# Interface mutations in an antibody Fv designed against TreT

Target, TreT: MKNTVKEMANGNTKLERLLVLAIEEAVMTELTEYDALDKYNHLEQQLLNNETLTQAERKPSNIDYSTYEGATLAQDKAEHFTNVILNHMNKEQFEQMIMDIETLEFNAEQMLF

Starting Fv, numbered sequentially along each chain: VH: QVQLQESGPGLVKPSQTLSLTCSFSGFPSLDSLKAFGWIRQPSGKGLEWLAYIRLSGFTVYNPSLKSRLTISKDTSKNQVSLKITSVTAADTAVYFCARDELLVFIYWGQGTLVTVSS VL: DIQMTQSTSSLSASVGDRVTITCRASQRINNKLAWYQQKPGKAVKLLIYYADMLQSGVPSRFSGSGSGTDYTLTISSLQQEDFATYFCQQYYIIPYTFGQGTKLEIK

In silico complex, binder last:
Amino acid sequence: MKNTVKEMANGNTKLERLLVLAIEEAVMTELTEYDALDKYNHLEQQLLNNETLTQAERKPSNIDYSTYEGATLAQDKAEHFTNVILNHMNKEQFEQMIMDIETLEFNAEQMLF
Amino acid sequence: QVQLQESGPGLVKPSQTLSLTCSFSGFPSLDSLKAFGWIRQPSGKGLEWLAYIRLSGFTVYNPSLKSRLTISKDTSKNQVSLKITSVTAADTAVYFCARDELLVFIYWGQGTLVTVSS
Amino acid sequence: DIQMTQSTSSLSASVGDRVTITCRASQRINNKLAWYQQKPGKAVKLLIYYADMLQSGVPSRFSGSGSGTDYTLTISSLQQEDFATYFCQQYYIIPYTFGQGTKLEIK
Repeated sequence: MKNTVKEMANGNTKLERLLVLAIEEAVMTELTEYDALDKYNHLEQQLLNNETLTQAERKPSNIDYSTYEGATLAQDKAEHFTNVILNHMNKEQFEQMIMDIETLEFNAEQMLF
Repeated sequence: QVQLQESGPGLVKPSQTLSLTCSFSGFPSLDSLKAFGWIRQPSGKGLEWLAYIRLSGFTVYNPSLKSRLTISKDTSKNQVSLKITSVTAADTAVYFCARDELLVFIYWGQGTLVTVSS
Repeated sequence: DIQMTQSTSSLSASVGDRVTITCRASQRINNKLAWYQQKPGKAVKLLIYYADMLQSGVPSRFSGSGSGTDYTLTISSLQQEDFATYFCQQYYIIPYTFGQGTKLEIK
């Protein structure tokens, strides 16, 4: 996945950084707004164990993301899951994830234009 | 082309509710992930972030002010609003709305002054 | 709360000068730092995000650097239109907080 992001950027370090930022923002948005904590915990388990990726159900969290403590936790988890994605997801898996999170590419384009 | 314009009462009496509206235009696409925020600046002081709202309806507030703030949206009118209850002189400030992208405020309005005075 | 400190509140300089404005965070902010320009009667303008990424449409004489808790904004050759107040902002952890500002004035 690091190599996938580097390939997509084709030597453009600004674009590489923007892609990483876009991934982190997408994860953060899903955690805080779309009840995705169990989804990302499931994804991490599958990636670390080299399992076939499957969908996990979204379940409401008891974390109040509007508090300092909840926001801090979400930010730390977004950074953690982003690193898991970057270090463990292969190109095929990443392309499938992007199809499920179409706003990732849109946010990157907004920052560039 | 992208424009944000704040609208407010100018003068509000202590203990009342301050209501602000941000009208936005010129955005080519306003999907549910777009977000808008409010920032204020008391005279001669720094900027203070108040809240943001995504067009999905998700809201985040400054924890120190959360009990007095309500941010809302009306997408049919291209508006975002902020209410601050029980105002005091400490709420006297220029209020800005801004568009949030990746938690960074890319587009800002020019600001509207609100004075809290008897 | 993460406190953002701009130790210099006012800075005098001449057109053509190289200017550096500093910003210190009270704790690690993972490069989630933005720089803004504010002029009276005008909308605030984003200059830099993620510590060193130049926003579209911002002149290349502006640059950002830093990591951890210490960040800088540099204007390589000051122009007349650059006399303004400059704020840093962290967007790592809520509440998002701003530095107090550095006013750049004509010498």

All structures and binding outcomes described here come from computation, and none from experiment.

## The VH loops and the VL framework

Round 1 combines VH F58R and VH L103P. In the starting design, VH F58 in CDR-H2 rests against target T32 and E33, while VH L103 in CDR-H3 only grazes target E25. The pair is predicted to diminish binding sharply, and the variant cannot be placed reliably on TreT. Loss of the aromatic ring, distortion of CDR-H3 by proline, or both could be responsible.

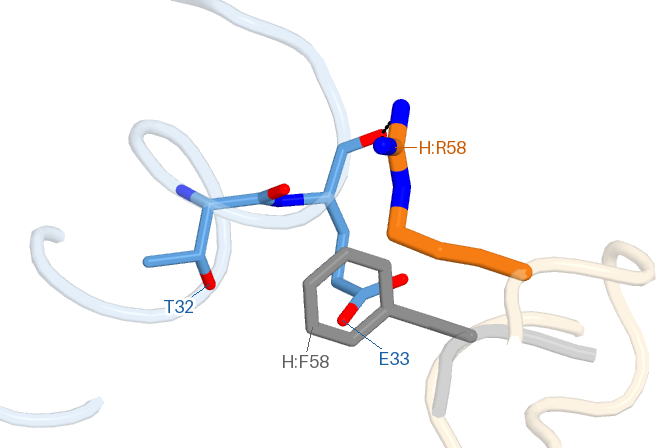
VH F58R is shown beside target T32 and E33, with the old side chain in gray, the new one in orange and target residues in blue. Only one of the repeated predictions is pictured each time, with dashes for its possible hydrogen bonds; only those that persist from model to model count as bonds in the text.

Round 2 makes VH F58P alone, replacing the same ring that lies on target T32 and E33. Predicted affinity is far lower than for the starting design, and no dependable complex emerges. Both variants lacking this phenylalanine fare poorly, which suggests that its packing matters, although proline may also disturb the CDR-H2 backbone.

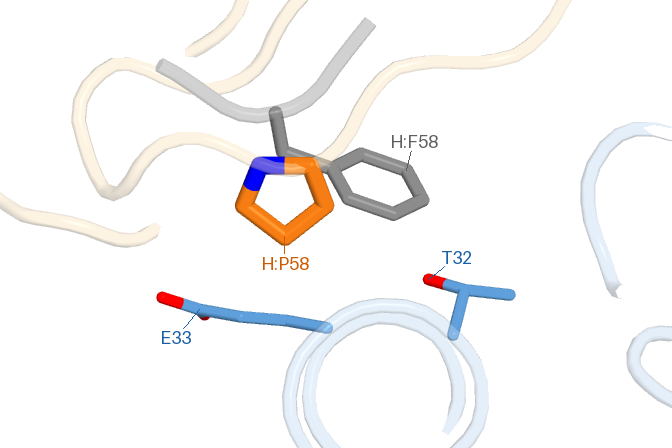
VH F58P is shown with target T32 and E33.

In round 3, VL Y49Q replaces a framework tyrosine that leans on target M111. The mutation is predicted to diminish binding, so the starting design remains the running best. The new contacts are uncertain, but a flexible, polar glutamine is probably a poorer partner for methionine than a broad aromatic face.

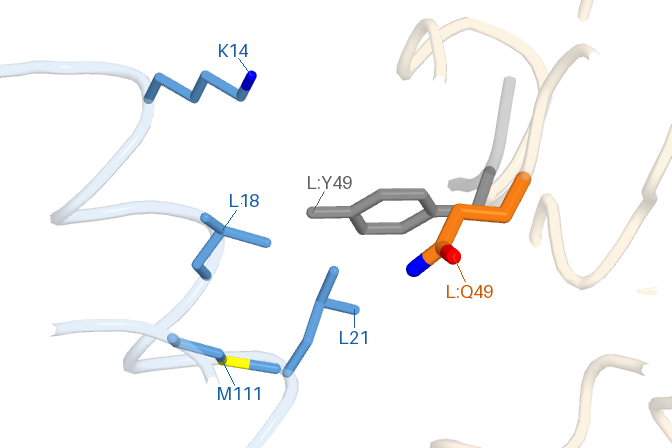
VL Y49Q is shown among target K14, L18, L21 and M111.

## The VL loops and the helix around target Q75

Round 4 introduces VL Y92F and VL I93V in CDR-L3. VL Y92 lies against target Q75 and hydrogen-bonds to target D76, and VL I93 contacts target Y68. Together the mutations are predicted to boost binding greatly, and the variant becomes the running best.

VL F92 now nestles among target Y68, A71, T72 and Q75, and VL V93 meets target Y68 and A71. Target Y68 also gains packing from VL I2 and a hydrogen bond from the VL R28 backbone, and VL Y49 reaches target L18. VH L33 and VH K34 lose target T103 and F106, respectively. Removing a hydroxyl and trimming the neighboring side chain may let the loop sit closer to the helix, though the two effects cannot be separated.

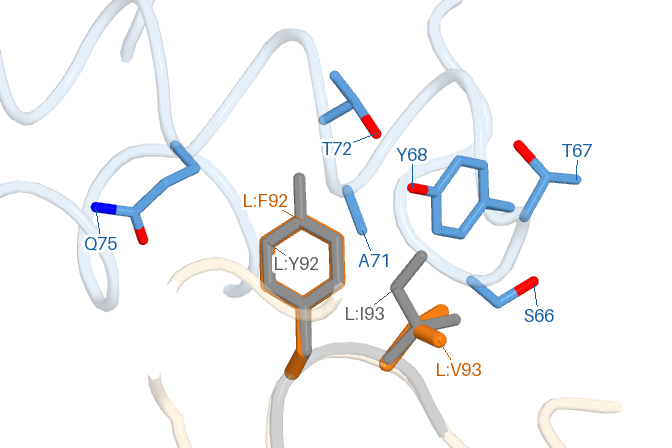
VL Y92F and VL I93V are shown with target S66, T67, Y68, A71, T72 and Q75, with the old binder overlaid on the new pose.

Round 5 pairs VL K32T in CDR-L1 with VL Y50I in CDR-L2. In the running best, VL K32 forms a salt bridge with target E25 and a hydrogen bond with target Q75, while VL Y50 covers target L21. Predicted affinity is much lower, and the binding geometry is unresolved. Threonine has neither the charge nor the reach of lysine, and isoleucine lacks a flat ring, so either change could explain the loss.

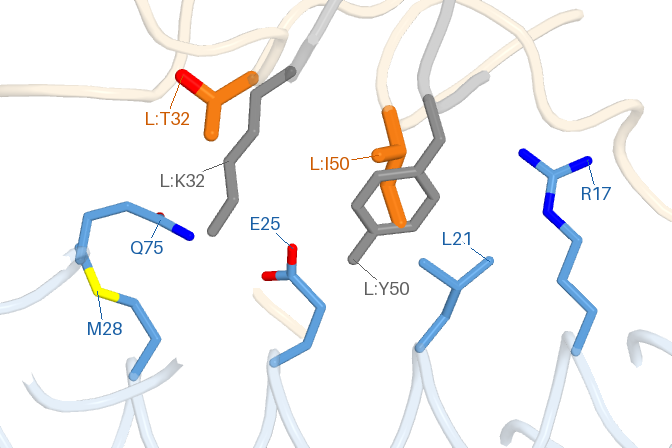
VL K32T and VL Y50I are shown with target R17, L21, E25, M28 and Q75.

Round 6 tests VL N30S, at a CDR-L1 asparagine that touches target Q75. This single mutation is predicted to boost binding and is carried forward. Serine touches the same residue, so the contacts do not explain the gain. A smaller polar side chain may simply fit more easily.

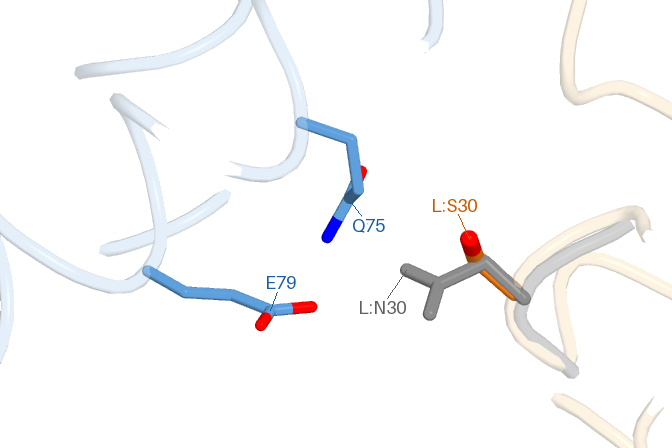
VL N30S is shown beside target Q75 and E79.

Round 7 brings together VH S29Y and VL F92N. VH S29 in CDR-H1 has only a glancing contact with target F106, whereas VL F92 sits among target Y68, A71, T72 and Q75. The combination is predicted to diminish binding severely and yields no trustworthy arrangement. Exchanging the well-packed ring for a small amide is a plausible cause, although the added bulk in CDR-H1 may contribute.

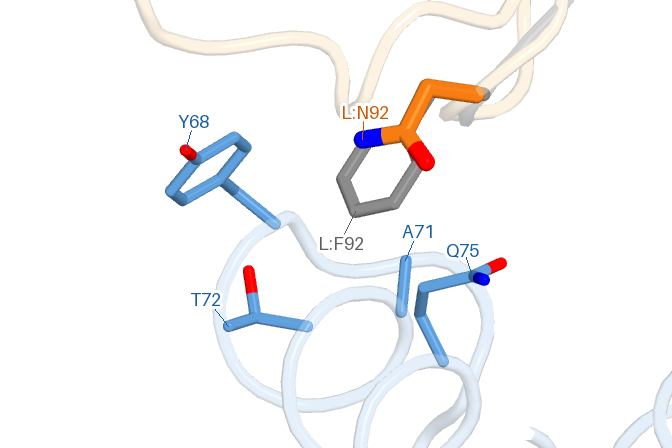
VL F92N is overlaid on the earlier design's pose, with target Y68, A71, T72 and Q75.

In round 8, VH K34R accompanies VL F92D. VH K34 in CDR-H1 hydrogen-bonds to target N107 in the running best, and VL F92 occupies the patch just described. Predicted affinity is again far lower, with no reliable model of the complex. Arginine preserves the positive charge, whereas aspartate replaces a nonpolar ring with an acid near target D76 and E79. The VL mutation is therefore the likelier cause, though it is not tested alone.

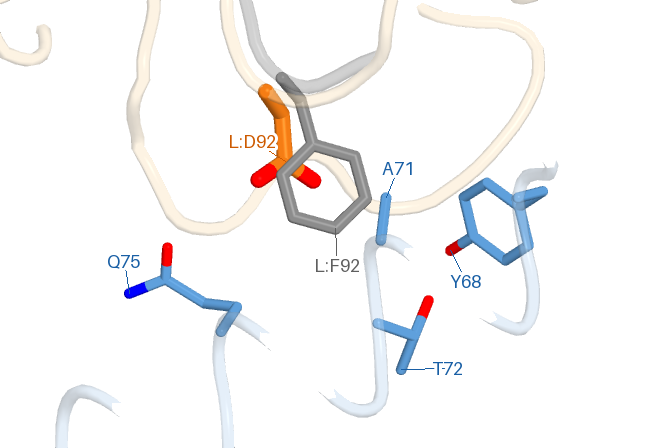
VL F92D is overlaid on the earlier design's pose, with target Y68, A71, T72 and Q75.

Round 9 makes VL S30D and VL Y49P. The serine contacts target Q75, and the tyrosine spans target L18 and M111. These mutations are predicted to diminish binding, leaving the round 6 design as the running best. VL D30 lies close to the like-charged target E79, and VL P49 retains only target M111. Among other shifts, VH L102 gains target A22 and VL M53 loses target K14. Charge repulsion and reduced hydrophobic cover are both plausible costs.

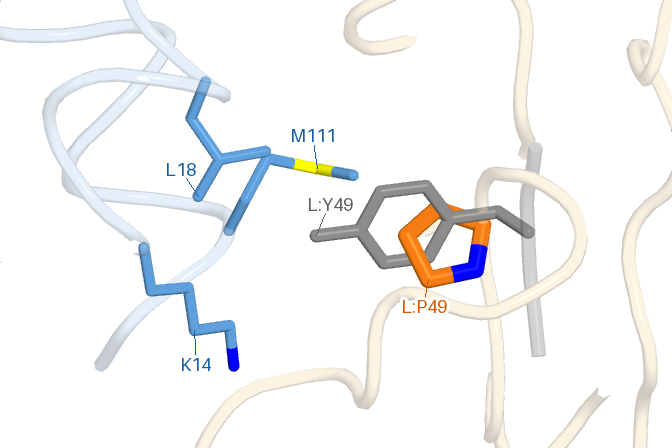
VL Y49P is shown with target K14, L18 and M111.

## CDR-H3, CDR-L3 and CDR-H2

Round 10 combines VH L103R with VL V93T. The leucine only brushes target E25, and the valine rests on target Y68 and A71. Predicted affinity is higher, and both mutations enter the running best.

The Fv shifts on the target. VH R103 forms salt bridges with target E24 and E25 and hydrogen-bonds to target Q75. VL T93 lies against target Y68 and T72, hydrogen-bonding to both the side chain and the backbone of the latter. Elsewhere, VH R54 gains a salt bridge to target E25, while the bond from VH K34 to target N107 is among the contacts lost. Threonine adds a hydroxyl to a valine-like shape, and arginine complements an acidic patch, but this round cannot show which matters.

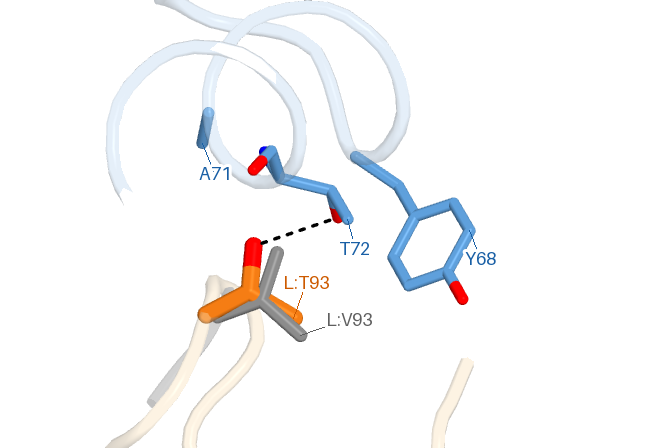
VL V93T is shown with target Y68, A71 and T72, with the old binder overlaid on the new pose.

Round 11 alters CDR-H2 with VH R54K and VH F58K. VH R54 forms salt bridges with target E25 and E33, and VH F58 lies against target E33. Despite adding positive charge near acidic residues, the pair is predicted to diminish binding strongly. Both lysines contact target E33, and VH K54 keeps that salt bridge but loses the one to target E25. VH R103 also loses its bonds to target E24 and Q75. The site appears to reward the broad guanidinium group, the aromatic ring, or both, over charge alone.

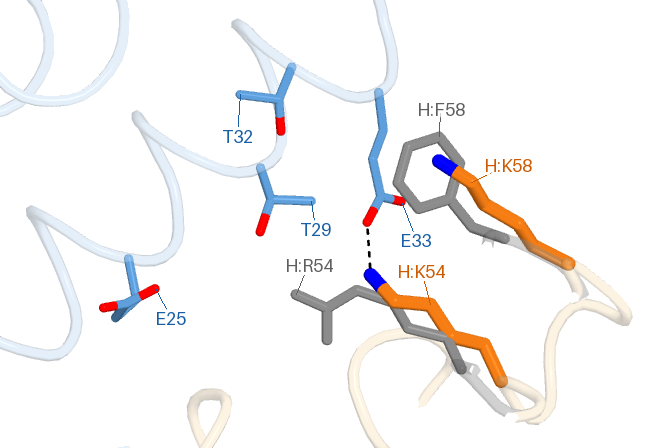
VH R54K and VH F58K are shown with target E25, T29, T32 and E33.

## CDR-L2 and target R17

Round 12 reverses a charge with VL D52K, at an aspartate that forms a salt bridge with target R17. Predicted affinity is far lower, and the variant has no well-defined placement. The mutation probably turns an attraction into a repulsion at this basic edge of an otherwise largely acidic site.

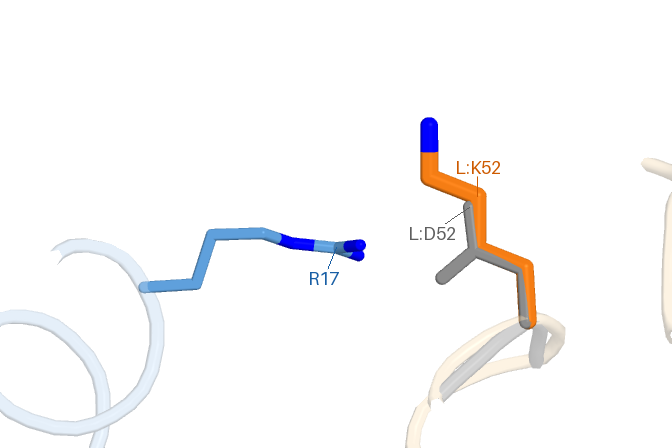
VL D52K is overlaid on the earlier design's pose, beside target R17.

Round 13 applies VL Y50F and VL D52Q, changing the ring on target L21 and the acid paired with target R17. The two are predicted to diminish binding greatly, and their contacts cannot be assigned. Taken with round 12, this suggests that even neutralizing VL D52 is costly, although a role for the tyrosine hydroxyl cannot be excluded.

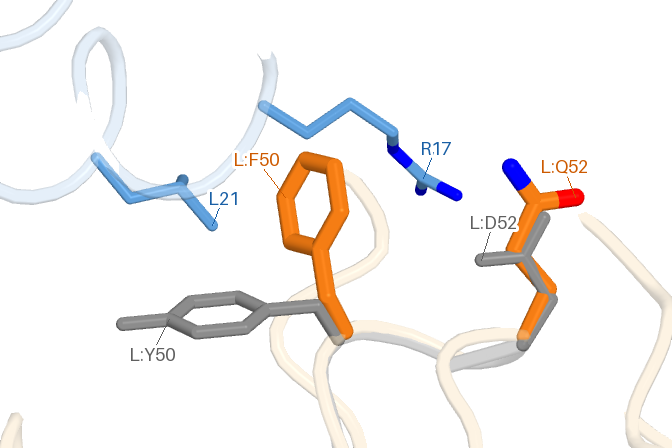
VL Y50F and VL D52Q are overlaid on the earlier design's pose, with target R17 and L21.

## The CDR3 and CDR1 loops of both chains

Round 14 joins VH E101L to VL F92T. VH E101 in CDR-H3 lies along target Q110 and M111, and VL F92 now rests on target Q75. Predicted affinity is lower than for the running best. VH L101 keeps the glutamate's partners, but VL T92 scarcely reaches target Q75. VL R28 loses its salt bridges to target D76 and E79, although VL K32 picks up the latter. Loss of the ring is the more likely explanation, in line with rounds 7 and 8, but each of these variants carries a second mutation.

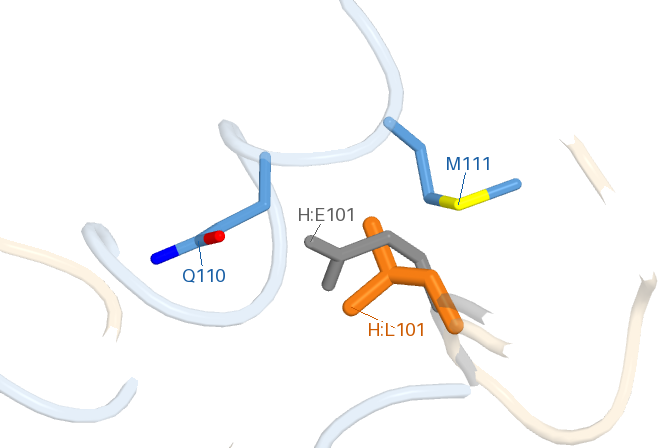
VH E101L is shown with target Q110 and M111.

Round 15 tests VH A35R with VH R103L. VH A35 in CDR-H1 has no persistent contact with TreT, while VH R103 engages target E24, E25 and Q75. Predicted affinity is essentially unchanged, and the running best is retained. VH R35 finds no stable partner on the target, and VH L103 packs against target E25 without the arginine's polar bonds. Those bonds may therefore add little, which points to VL T93 as the source of the gain in round 10, unless VH R35 compensates indirectly.

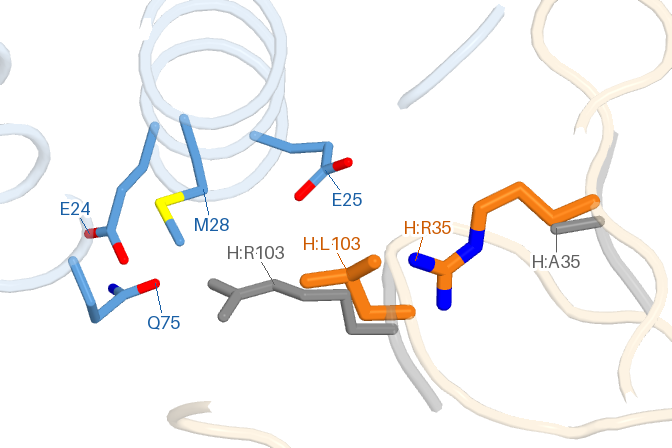
VH R103L and VH A35R are shown with target E24, E25, M28 and Q75.

Round 16 introduces VL S30K and VL I94L. The serine now hydrogen-bonds to target E79, and the CDR-L3 isoleucine fits against target S66, T67 and A71. The pair is predicted to diminish binding sharply and is not kept. VL K30 contacts target Q75 and forms a salt bridge with target D76, but VL L94 merely skims target S66. Although VH gains some contacts, the salt bridges from VH R54 to target E25 and from VH R103 to target E24 disappear. Leucine's different branching or lysine's length may unseat the Fv.

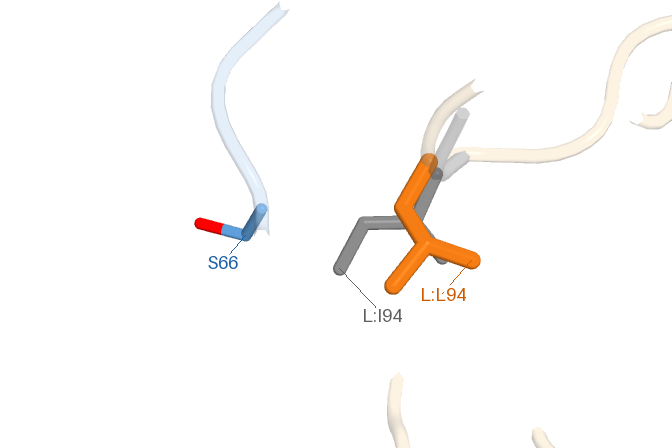
VL I94L is shown beside target S66, with the old binder overlaid on the new pose.

## The interface as a whole

The best design overall comes from round 10 and has a far higher predicted affinity than the start. It carries VH L103R, VL N30S, VL Y92F and VL I93T, the last by way of valine.

Its sequence is: VH: QVQLQESGPGLVKPSQTLSLTCSFSGFPSLDSLKAFGWIRQPSGKGLEWLAYIRLSGFTVYNPSLKSRLTISKDTSKNQVSLKITSVTAADTAVYFCARDELRVFIYWGQGTLVTVSS VL: DIQMTQSTSSLSASVGDRVTITCRASQRISNKLAWYQQKPGKAVKLLIYYADMLQSGVPSRFSGSGSGTDYTLTISSLQQEDFATYFCQQYFTIPYTFGQGTKLEIK

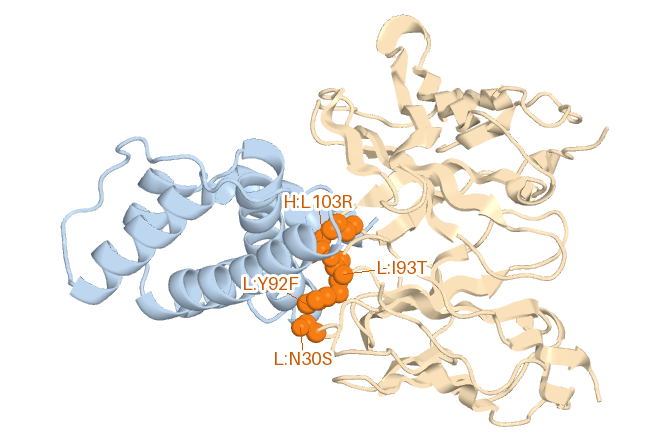
The final complex is shown with TreT in pale blue, the Fv in pale orange and side chains that differ from the start as orange spheres.

Along target S66 to E79, the predictions favor a close-fitting CDR-L3, with phenylalanine at VL 92, a small β-branched residue such as threonine at VL 93, and isoleucine at VL 94. Nearby, VL 30 does best as a small, neutral serine. Over target L18, L21 and M111, they favor tyrosines at VL 49 and VL 50, alongside an aspartate at VL 52 to meet target R17. Near target E25 and E33, they favor arginine at VH 54 and phenylalanine at VH 58, while VH 103 appears to accept either arginine or leucine.

The predictions argue against a positive charge facing target R17, an acid beside target E79, and proline or polar replacements for the interface's aromatic rings. Many of these preferences rest on paired mutations, so those tested singly, at VH 58, VL 30, VL 49 and VL 52, have the most direct support.